User: The site on human CXXC motif containing zinc binding protein mixes carboxylates, which are costly to strip of water, with tyrosine rings on its strands. How can a helical minibinder cover both?

Target: MGKIALQLKATLENITNLRPVGEDFRWYLKMKCGNCGEISDKWQYIRLMDSVALKGGRGSASMVQKCKLCARENSIEILSSTIKPYNAEDNENFKTIVEFECRGLEPVDFQPQAGFAAEGVESGTAFSDINLQEKDWTDYDEKAQESVGIYEVTHQFVKC

Starting binder: GYREAVRRVIEVLRRHLAGEFESEEEFLRELKRALIAARRAARRAGLHNDPKFKEALDAALKAIRLGELDDPAVVREIIRLFEELLQ

The two are predicted to dock like this:
Amino acid sequence: MGKIALQLKATLENITNLRPVGEDFRWYLKMKCGNCGEISDKWQYIRLMDSVALKGGRGSASMVQKCKLCARENSIEILSSTIKPYNAEDNENFKTIVEFECRGLEPVDFQPQAGFAAEGVESGTAFSDINLQEKDWTDYDEKAQESVGIYEVTHQFVKC
Amino acid sequence: GYREAVRRVIEVLRRHLAGEFESEEEFLRELKRALIAARRAARRAGLHNDPKFKEALDAALKAIRLGELDDPAVVREIIRLFEELLQ
């Protein structure tokens, strides 16, 4: 059992408050079994809205999965209180945007997709349903009369 | 490189003028991809804050946002701005 942080790094141009939106936001992950080391080669997603009870009164999780190799029952929980935006002052530095409580399901890769939101840094112009699958995104801020963008999105996992 | 990425933007815009895309969605997707590549190449070359590059990029992204790329005059002006980057 342990916490793993997902950290994001991006180059922001005229954008701030980049964040996942909603309990239906899909965190696409590749998972490793903490018991035997088996890594799934398929992307899976977890969501805040998909809470399930753990047996033995041990609380809840975002996903419970039995390892196909070693039969260990594993789980992972999105820690909702740890979800934080990536702001303009974070530019080009890694910042934790979410933490997971890992009980045998350990994330080893992350694929951002749709469902992000952000705002123009000076204007407050809202940008919704941002898709980061290509690890970049760009648009025009009509209020500020300038281009906005998110580029070179990368991530890492850190035990915490 | 930078020059090749700029030429790619121009190529996509010219193909649009020639009616070579099957849909507006395909065109806009290809144009945004080319603009992002050009901005990336500009940054690596130290040119992403160059006023001429910013003018061209802003004009293209504004036209996408405002839905102005069905007007050939708008498209030709954007091409001119990107061609100036190759001088």

Expert: Its second helix faces target Glu13, Asp136 and Tyr151, and its third faces target Tyr140, Glu142 and Ser147. Every structure and binding verdict here is computed, not measured.

User: Each mutant builds on the current lead, initially the starting binder. Any binding penalty from Ile36Arg/Arg65His?

Expert: Yes, a large predicted penalty. Ile36 rests against target Asp136, Thr138 and Tyr151; arginine trades that packing for a salt bridge to target Glu134. His65 loses the bridge to target Asp139 but hydrogen-bonds to Glu142.

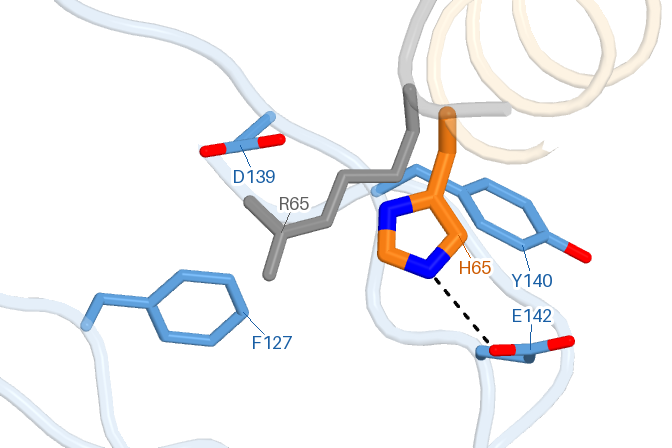
Arg65His, old side chain gray and new orange, with target Asp139, Tyr140 and Glu142 in blue. Here and below, any dashes link polar atoms that lie close in one sampled model; the text follows the consensus of the predictions, so the two can differ.

User: True or false: compared with the current lead, Ile36His/Arg39Lys changes binding very little.

Expert: False; predicted binding deteriorates sharply. His36 meets target Trp137 and Thr138 but leaves Asp136 and Tyr151. Lys39 keeps the salt bridge to target Glu13, while binder Lys32 and Asp58 lose hydrogen bonds to the target backbone.

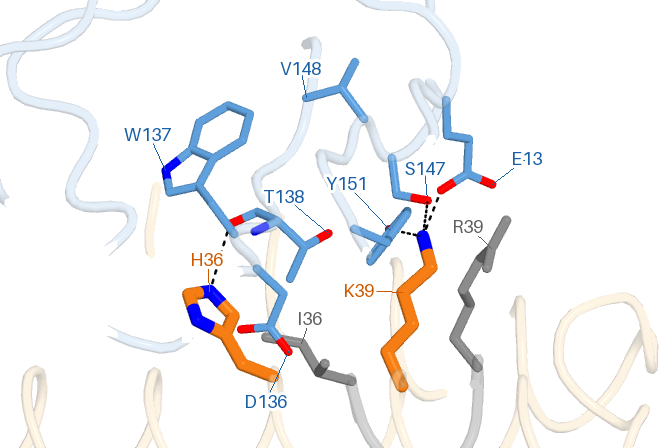
Ile36His/Arg39Lys near target Glu13, Trp137, Thr138 and Tyr151.

User: Is Arg39Ser/Arg40His a worse binder than the current lead?

Expert: Yes, it is predicted to bind worse. The arginines' salt bridges to target Glu13 and Asp136 disappear. His40 hydrogen-bonds to the latter and other binder arginines form new bridges, apparently without compensating fully.

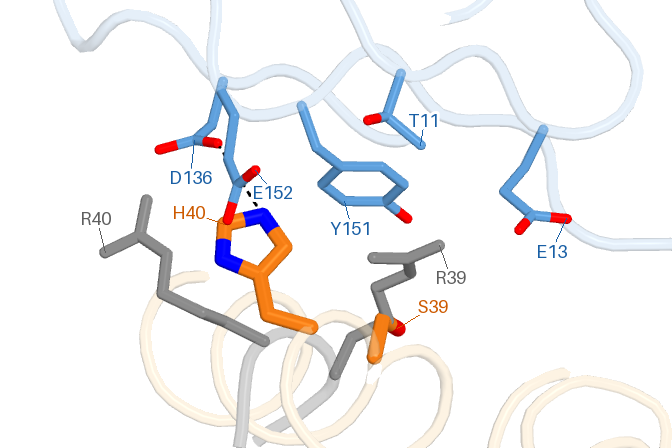
Arg39Ser/Arg40His near target Glu13, Asp136 and Tyr151.

User: What does Arg40Lys/Leu57Gln/Leu66Arg do to affinity?

Expert: It raises predicted affinity, making this the current lead. Lys40 keeps the bridge to target Asp136 and adds packing, while position 57 still only grazes target Ser147. Arg66 adds charge pairing with target Glu142, a plausible but unisolated contribution.

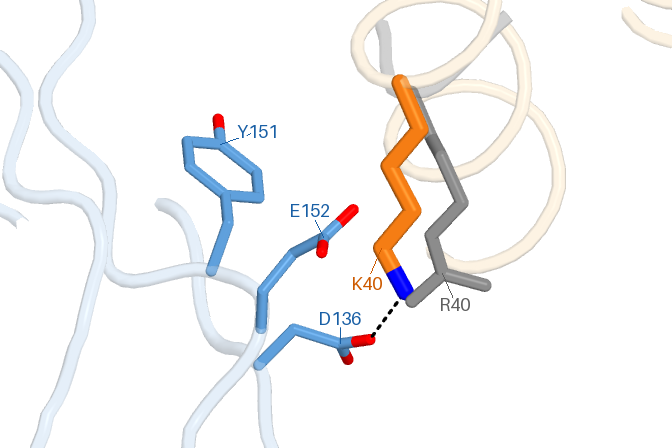
Arg40Lys beside target Asp136, Tyr151 and Glu152.

User: Is binding preserved in Lys40His/Leu61Lys?

Expert: No, predicted binding is greatly reduced. Lys40's bridge to target Asp136 is removed, and a charge replaces the leucine lying on target Thr138 and Tyr140. No reliable bound arrangement emerges, so the new contacts are unknown.

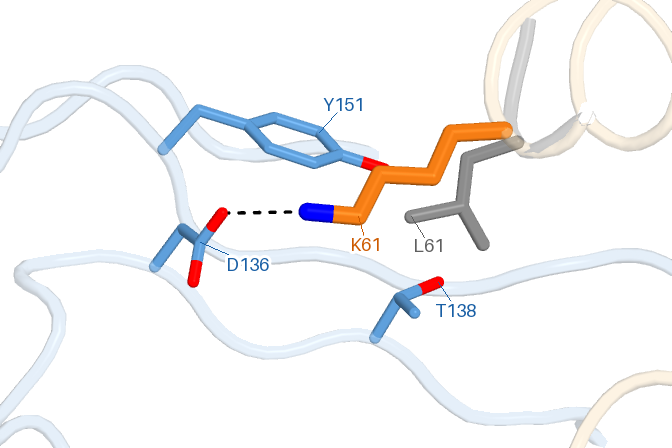
Leu61Lys, with the old binder overlaid on the new pose, near target Asp136, Thr138 and Tyr151.

User: Any penalty from Arg43Asn/Leu61Phe?

Expert: Yes, a predicted penalty. Arg43 pairs with target Glu13 and Glu92, whereas the shorter, neutral asparagine finds no lasting partner. Phe61 keeps leucine's neighbors, so the lost bridges seem the likelier cause.

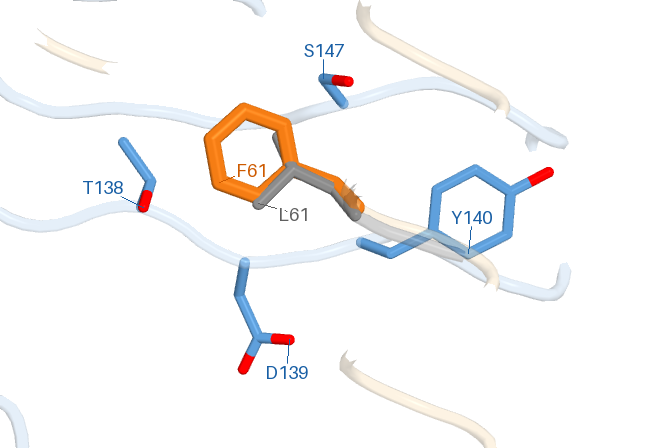
Leu61Phe beside target Thr138 and Tyr140.

User: True or false: Leu61Ser/Arg65Tyr changes binding very little.

Expert: True, as modelled. Ser61 exchanges packing on target Thr138 for a hydrogen bond to Ser147. Tyr65 gives up the bridge to target Asp139 but lies against Tyr140 and Glu142. The trades may balance, and the current lead stays.

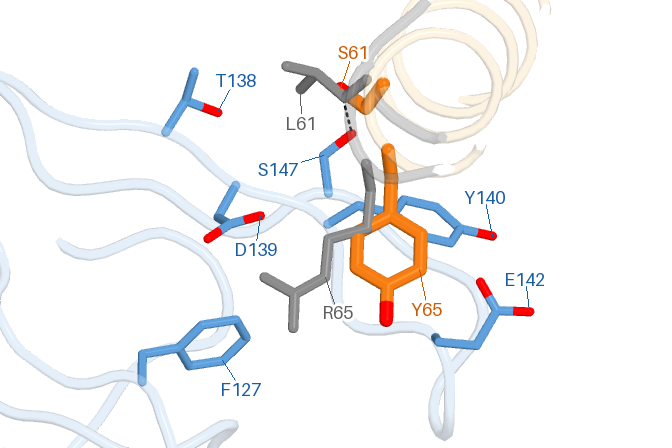
Leu61Ser/Arg65Tyr near target Tyr140, Glu142 and Ser147.

User: Does Arg33His/Ile36Trp make a worse binder?

Expert: No, it is predicted to bind better and becomes the current lead. His33 replaces a salt bridge to target Glu134 with a hydrogen bond and packing. Trp36 keeps isoleucine's partners and also reaches target Glu134 and Trp137, so broader coverage may help.

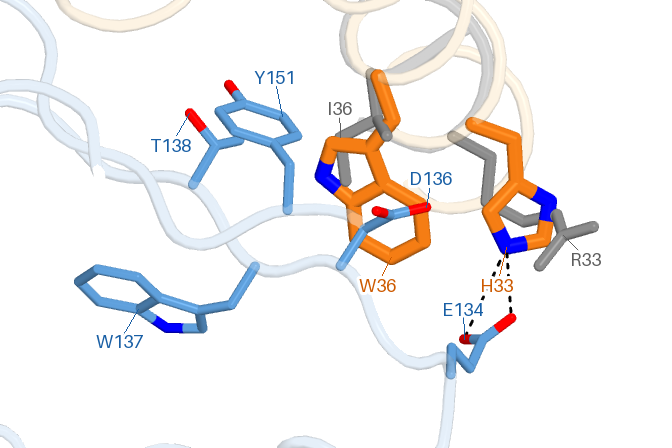
Arg33His/Ile36Trp near target Glu134, Trp137 and Tyr151.

User: What does Trp36Arg/Lys62Arg do to affinity?

Expert: It lowers predicted affinity steeply. Arg36 bridges to target Glu134 and Asp136 but abandons Trp137, Thr138 and Tyr151. Arg62 adds a hydrogen bond to target Tyr140. Matching charges apparently cannot replace the lost packing.

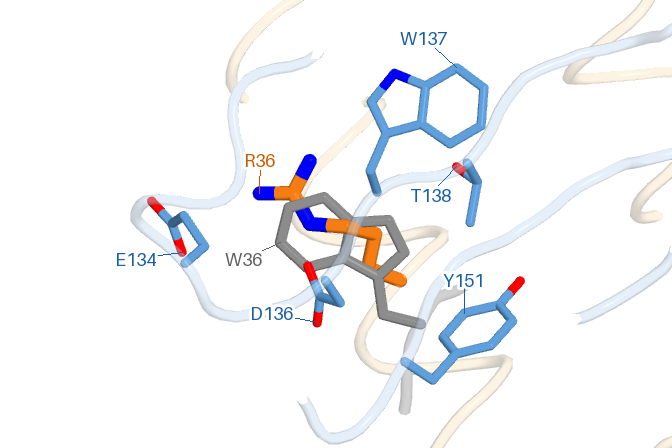
Trp36Arg beside target Glu134 and Asp136.

User: Is binding preserved in Trp36Ile/Gln57His?

Expert: Yes, essentially preserved in the prediction, and the current lead stands. Ile36 covers less surface, but binder Lys32 regains its hydrogen bond to the backbone of target Thr138. Position 57 switches its hydrogen bond from target Glu13 to Ser147.

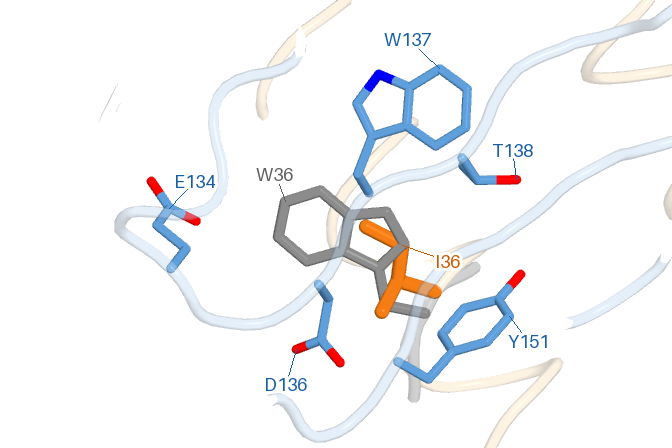
Trp36Ile beside target Asp136, Thr138 and Tyr151.

User: Any penalty from Lys40Leu/Leu61Asn?

Expert: Yes, a heavy one is predicted. Uncharged Leu40 cannot bridge to target Asp136 and touches only Glu152. Asn61 leaves target Thr138 and hydrogen-bonds to Ser147, much as the tolerated serine does, which casts suspicion on position 40.

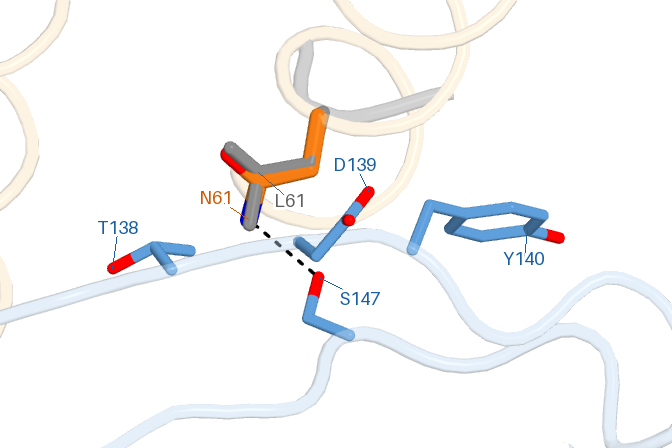
Leu61Asn beside target Thr138, Tyr140 and Ser147.

User: True or false: Arg39Lys/Asp58Asn changes binding very little.

Expert: False; computed binding deteriorates greatly. Lys39 still bridges to target Glu13, and Asn58 still hydrogen-bonds to target Ser147, though it leaves Tyr140. Binder Gln57 also loses its contacts, but these shifts hardly explain so large a drop.

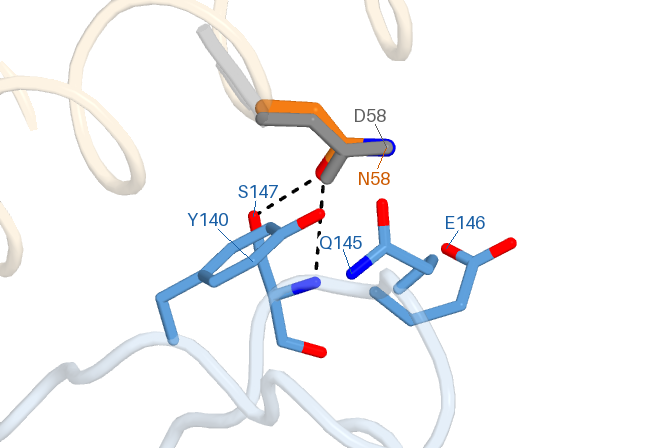
Asp58Asn beside target Tyr140 and Ser147.

User: Is Trp36Lys/Leu61Ser a worse binder than the current lead?

Expert: Yes, far worse by prediction. Lys36 hydrogen-bonds to the backbone of target Glu134 but loses tryptophan's packing on Trp137, Thr138 and Tyr151. Ser61 repeats its earlier, tolerated trade, suggesting that the missing ring matters more.

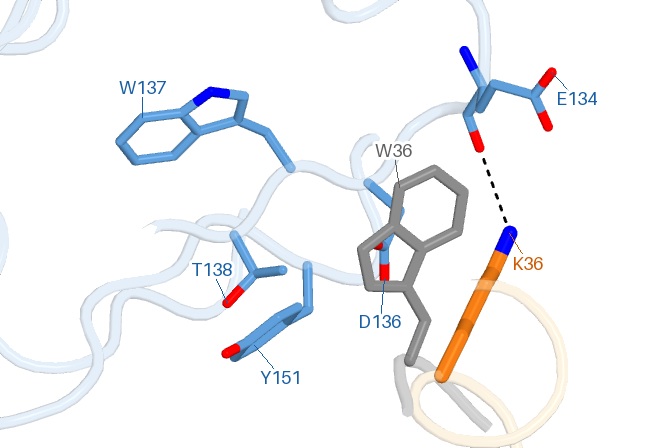
Trp36Lys beside target Glu134, Asp136 and Trp137.

User: What does Arg43Phe/Leu61Phe do to affinity?

Expert: It lowers modelled affinity drastically. Phe43 merely brushes target Glu92, arginine's salt-bridge partner, and a nonpolar ring offers a carboxylate little. Phe61 retains target Thr138 but loses Tyr140 and Ser147.

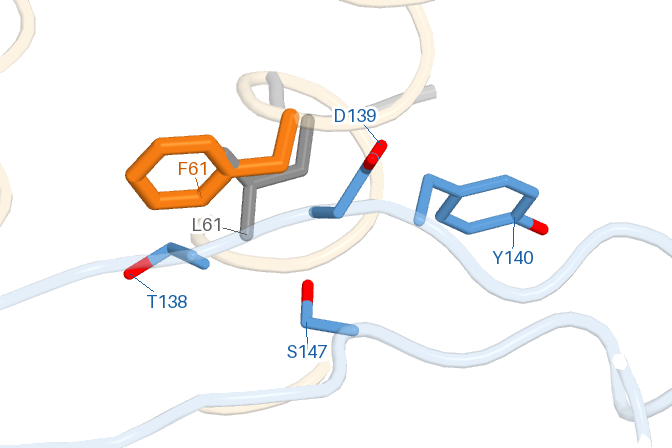
Leu61Phe near target Thr138, Tyr140 and Ser147.

User: Is binding preserved in Arg43Glu/Arg65Met?

Expert: No, it is expected to fall severely. The cations pairing with target Glu92 and Asp139 are gone, and Glu43 may repel the acidic surface. The binder's placement is too uncertain to assign new contacts.

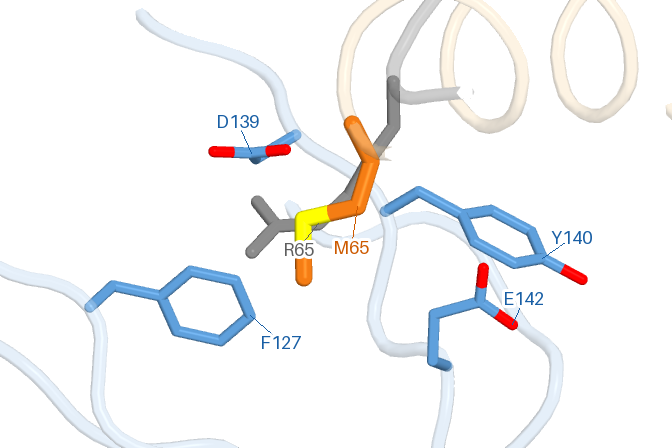
Arg65Met with target Asp139, Tyr140 and Glu142.

User: Any penalty from Leu61Ser/Arg66Tyr?

Expert: None predicted, and no bonus either, so neither substitution is kept. Ser61 again leaves target Thr138 and hydrogen-bonds to Ser147. Tyr66 turns the bridge to target Glu142 into a hydrogen bond and leans on Tyr140, perhaps offsetting the lost charge.

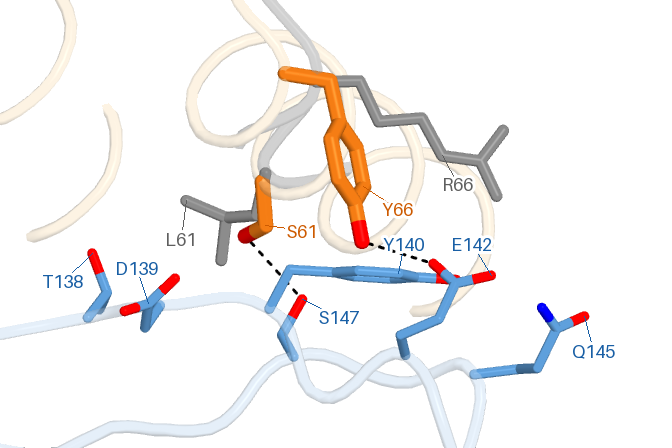
Leu61Ser/Arg66Tyr near target Tyr140, Glu142 and Ser147.

User: True or false: Trp36Ile/Arg39Tyr changes binding very little.

Expert: False; predicted binding improves, and this mutant becomes the current lead. Tyr39 lies against target Glu13 and Tyr151 without arginine's salt bridge. Ile36 covers less, while binder Lys32 recovers its bond to target Thr138. Since Trp36Ile/Gln57His is neutral, tyrosine plausibly supplies the gain, though it is never tested alone.

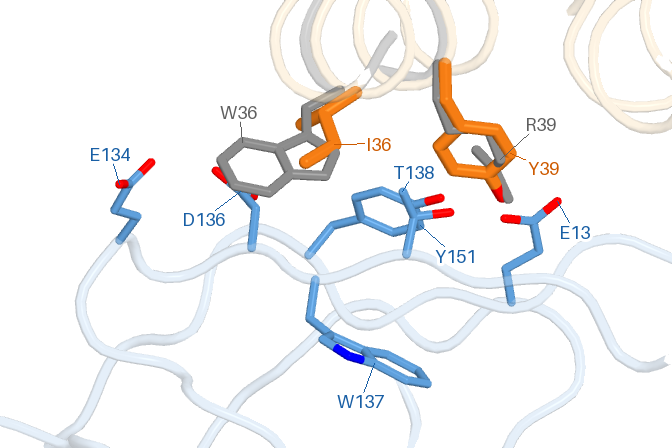
Trp36Ile/Arg39Tyr near target Glu13, Thr138 and Tyr151.

User: Does Lys62Leu/Arg65Tyr make a worse binder?

Expert: No, predicted binding is about the same, leaving the current lead in place. Leu62 touches target Tyr140 as lysine does. Tyr65 loses the bridge to target Asp139 but gains packing and a hydrogen bond at Glu142, possibly an even exchange.

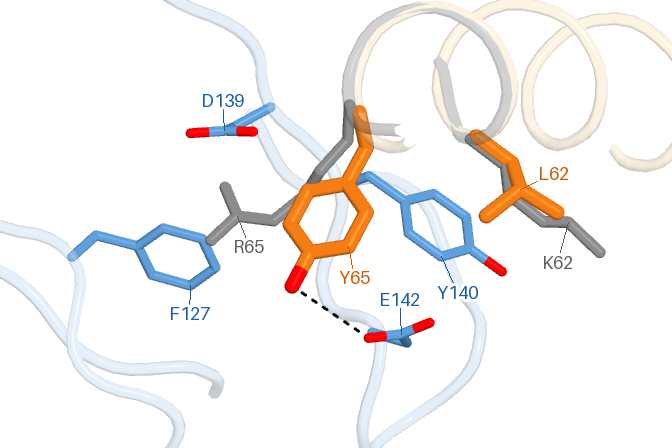
Lys62Leu/Arg65Tyr near target Asp139, Tyr140 and Glu142.

User: What does Asp58Leu/Lys62Met do to affinity?

Expert: Nothing meaningful; computed affinity holds steady, and neither is carried forward. Leu58 replaces hydrogen bonds to target Ser147 with packing across Tyr140, Glu146 and Ser147. Met62 stays on target Tyr140, a contact that seems to need no charge.

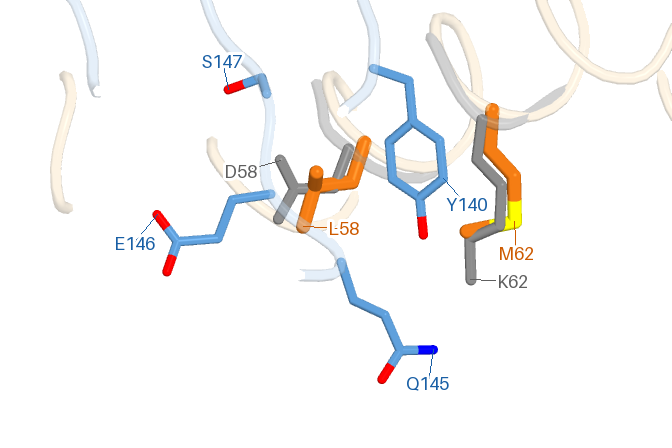
Asp58Leu/Lys62Met near target Tyr140, Glu146 and Ser147.

User: Which design comes out best?

Expert: The one carrying Arg33His/Arg39Tyr/Arg40Lys/Leu57Gln/Leu66Arg, predicted to bind far better than the start, with a confidently modelled interface.

Final binder: GYREAVRRVIEVLRRHLAGEFESEEEFLRELKHALIAAYKAARRAGLHNDPKFKEAQDAALKAIRRGELDDPAVVREIIRLFEELLQ

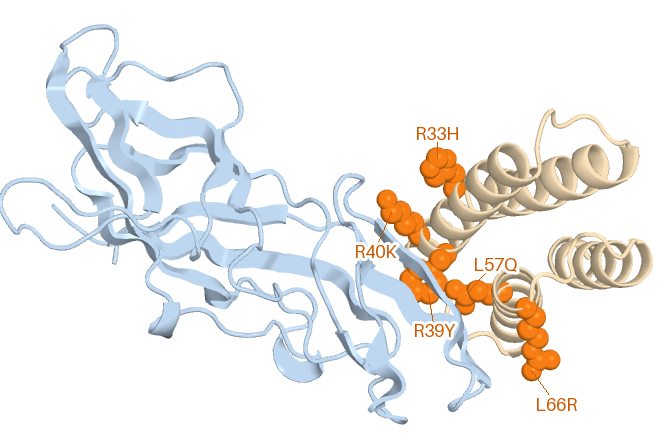
The final complex, target pale blue and binder pale orange, with side chains that differ from the start as orange spheres.

User: What does this target want from a binder?

Expert: On the second helix, the predictions favor isoleucine or tryptophan at 36 over target Asp136, Thr138 and Tyr151, and tyrosine at 39 against target Glu13 and Tyr151. Around that packing they favor lysine or arginine at 40 for target Asp136 and arginine at 43 for target Glu92, with His33 meeting target Glu134.

The third helix looks more forgiving. Gln57, Asp58, Leu61, Arg65 and Arg66 serve in the best design, but leucine at 58, serine at 61, leucine or methionine at 62, and tyrosine at 65 or 66 can hold predicted binding while contacting target Tyr140, Glu142 or Ser147.

Because substitutions come in groups, individual preferences are inferences. Still, the predictions argue against arginine, lysine or histidine at 36, lysine or serine at 39, and removing the positive charge at 40 or 43. Even on this acidic surface, they favor cations beside the packed patch rather than in place of it.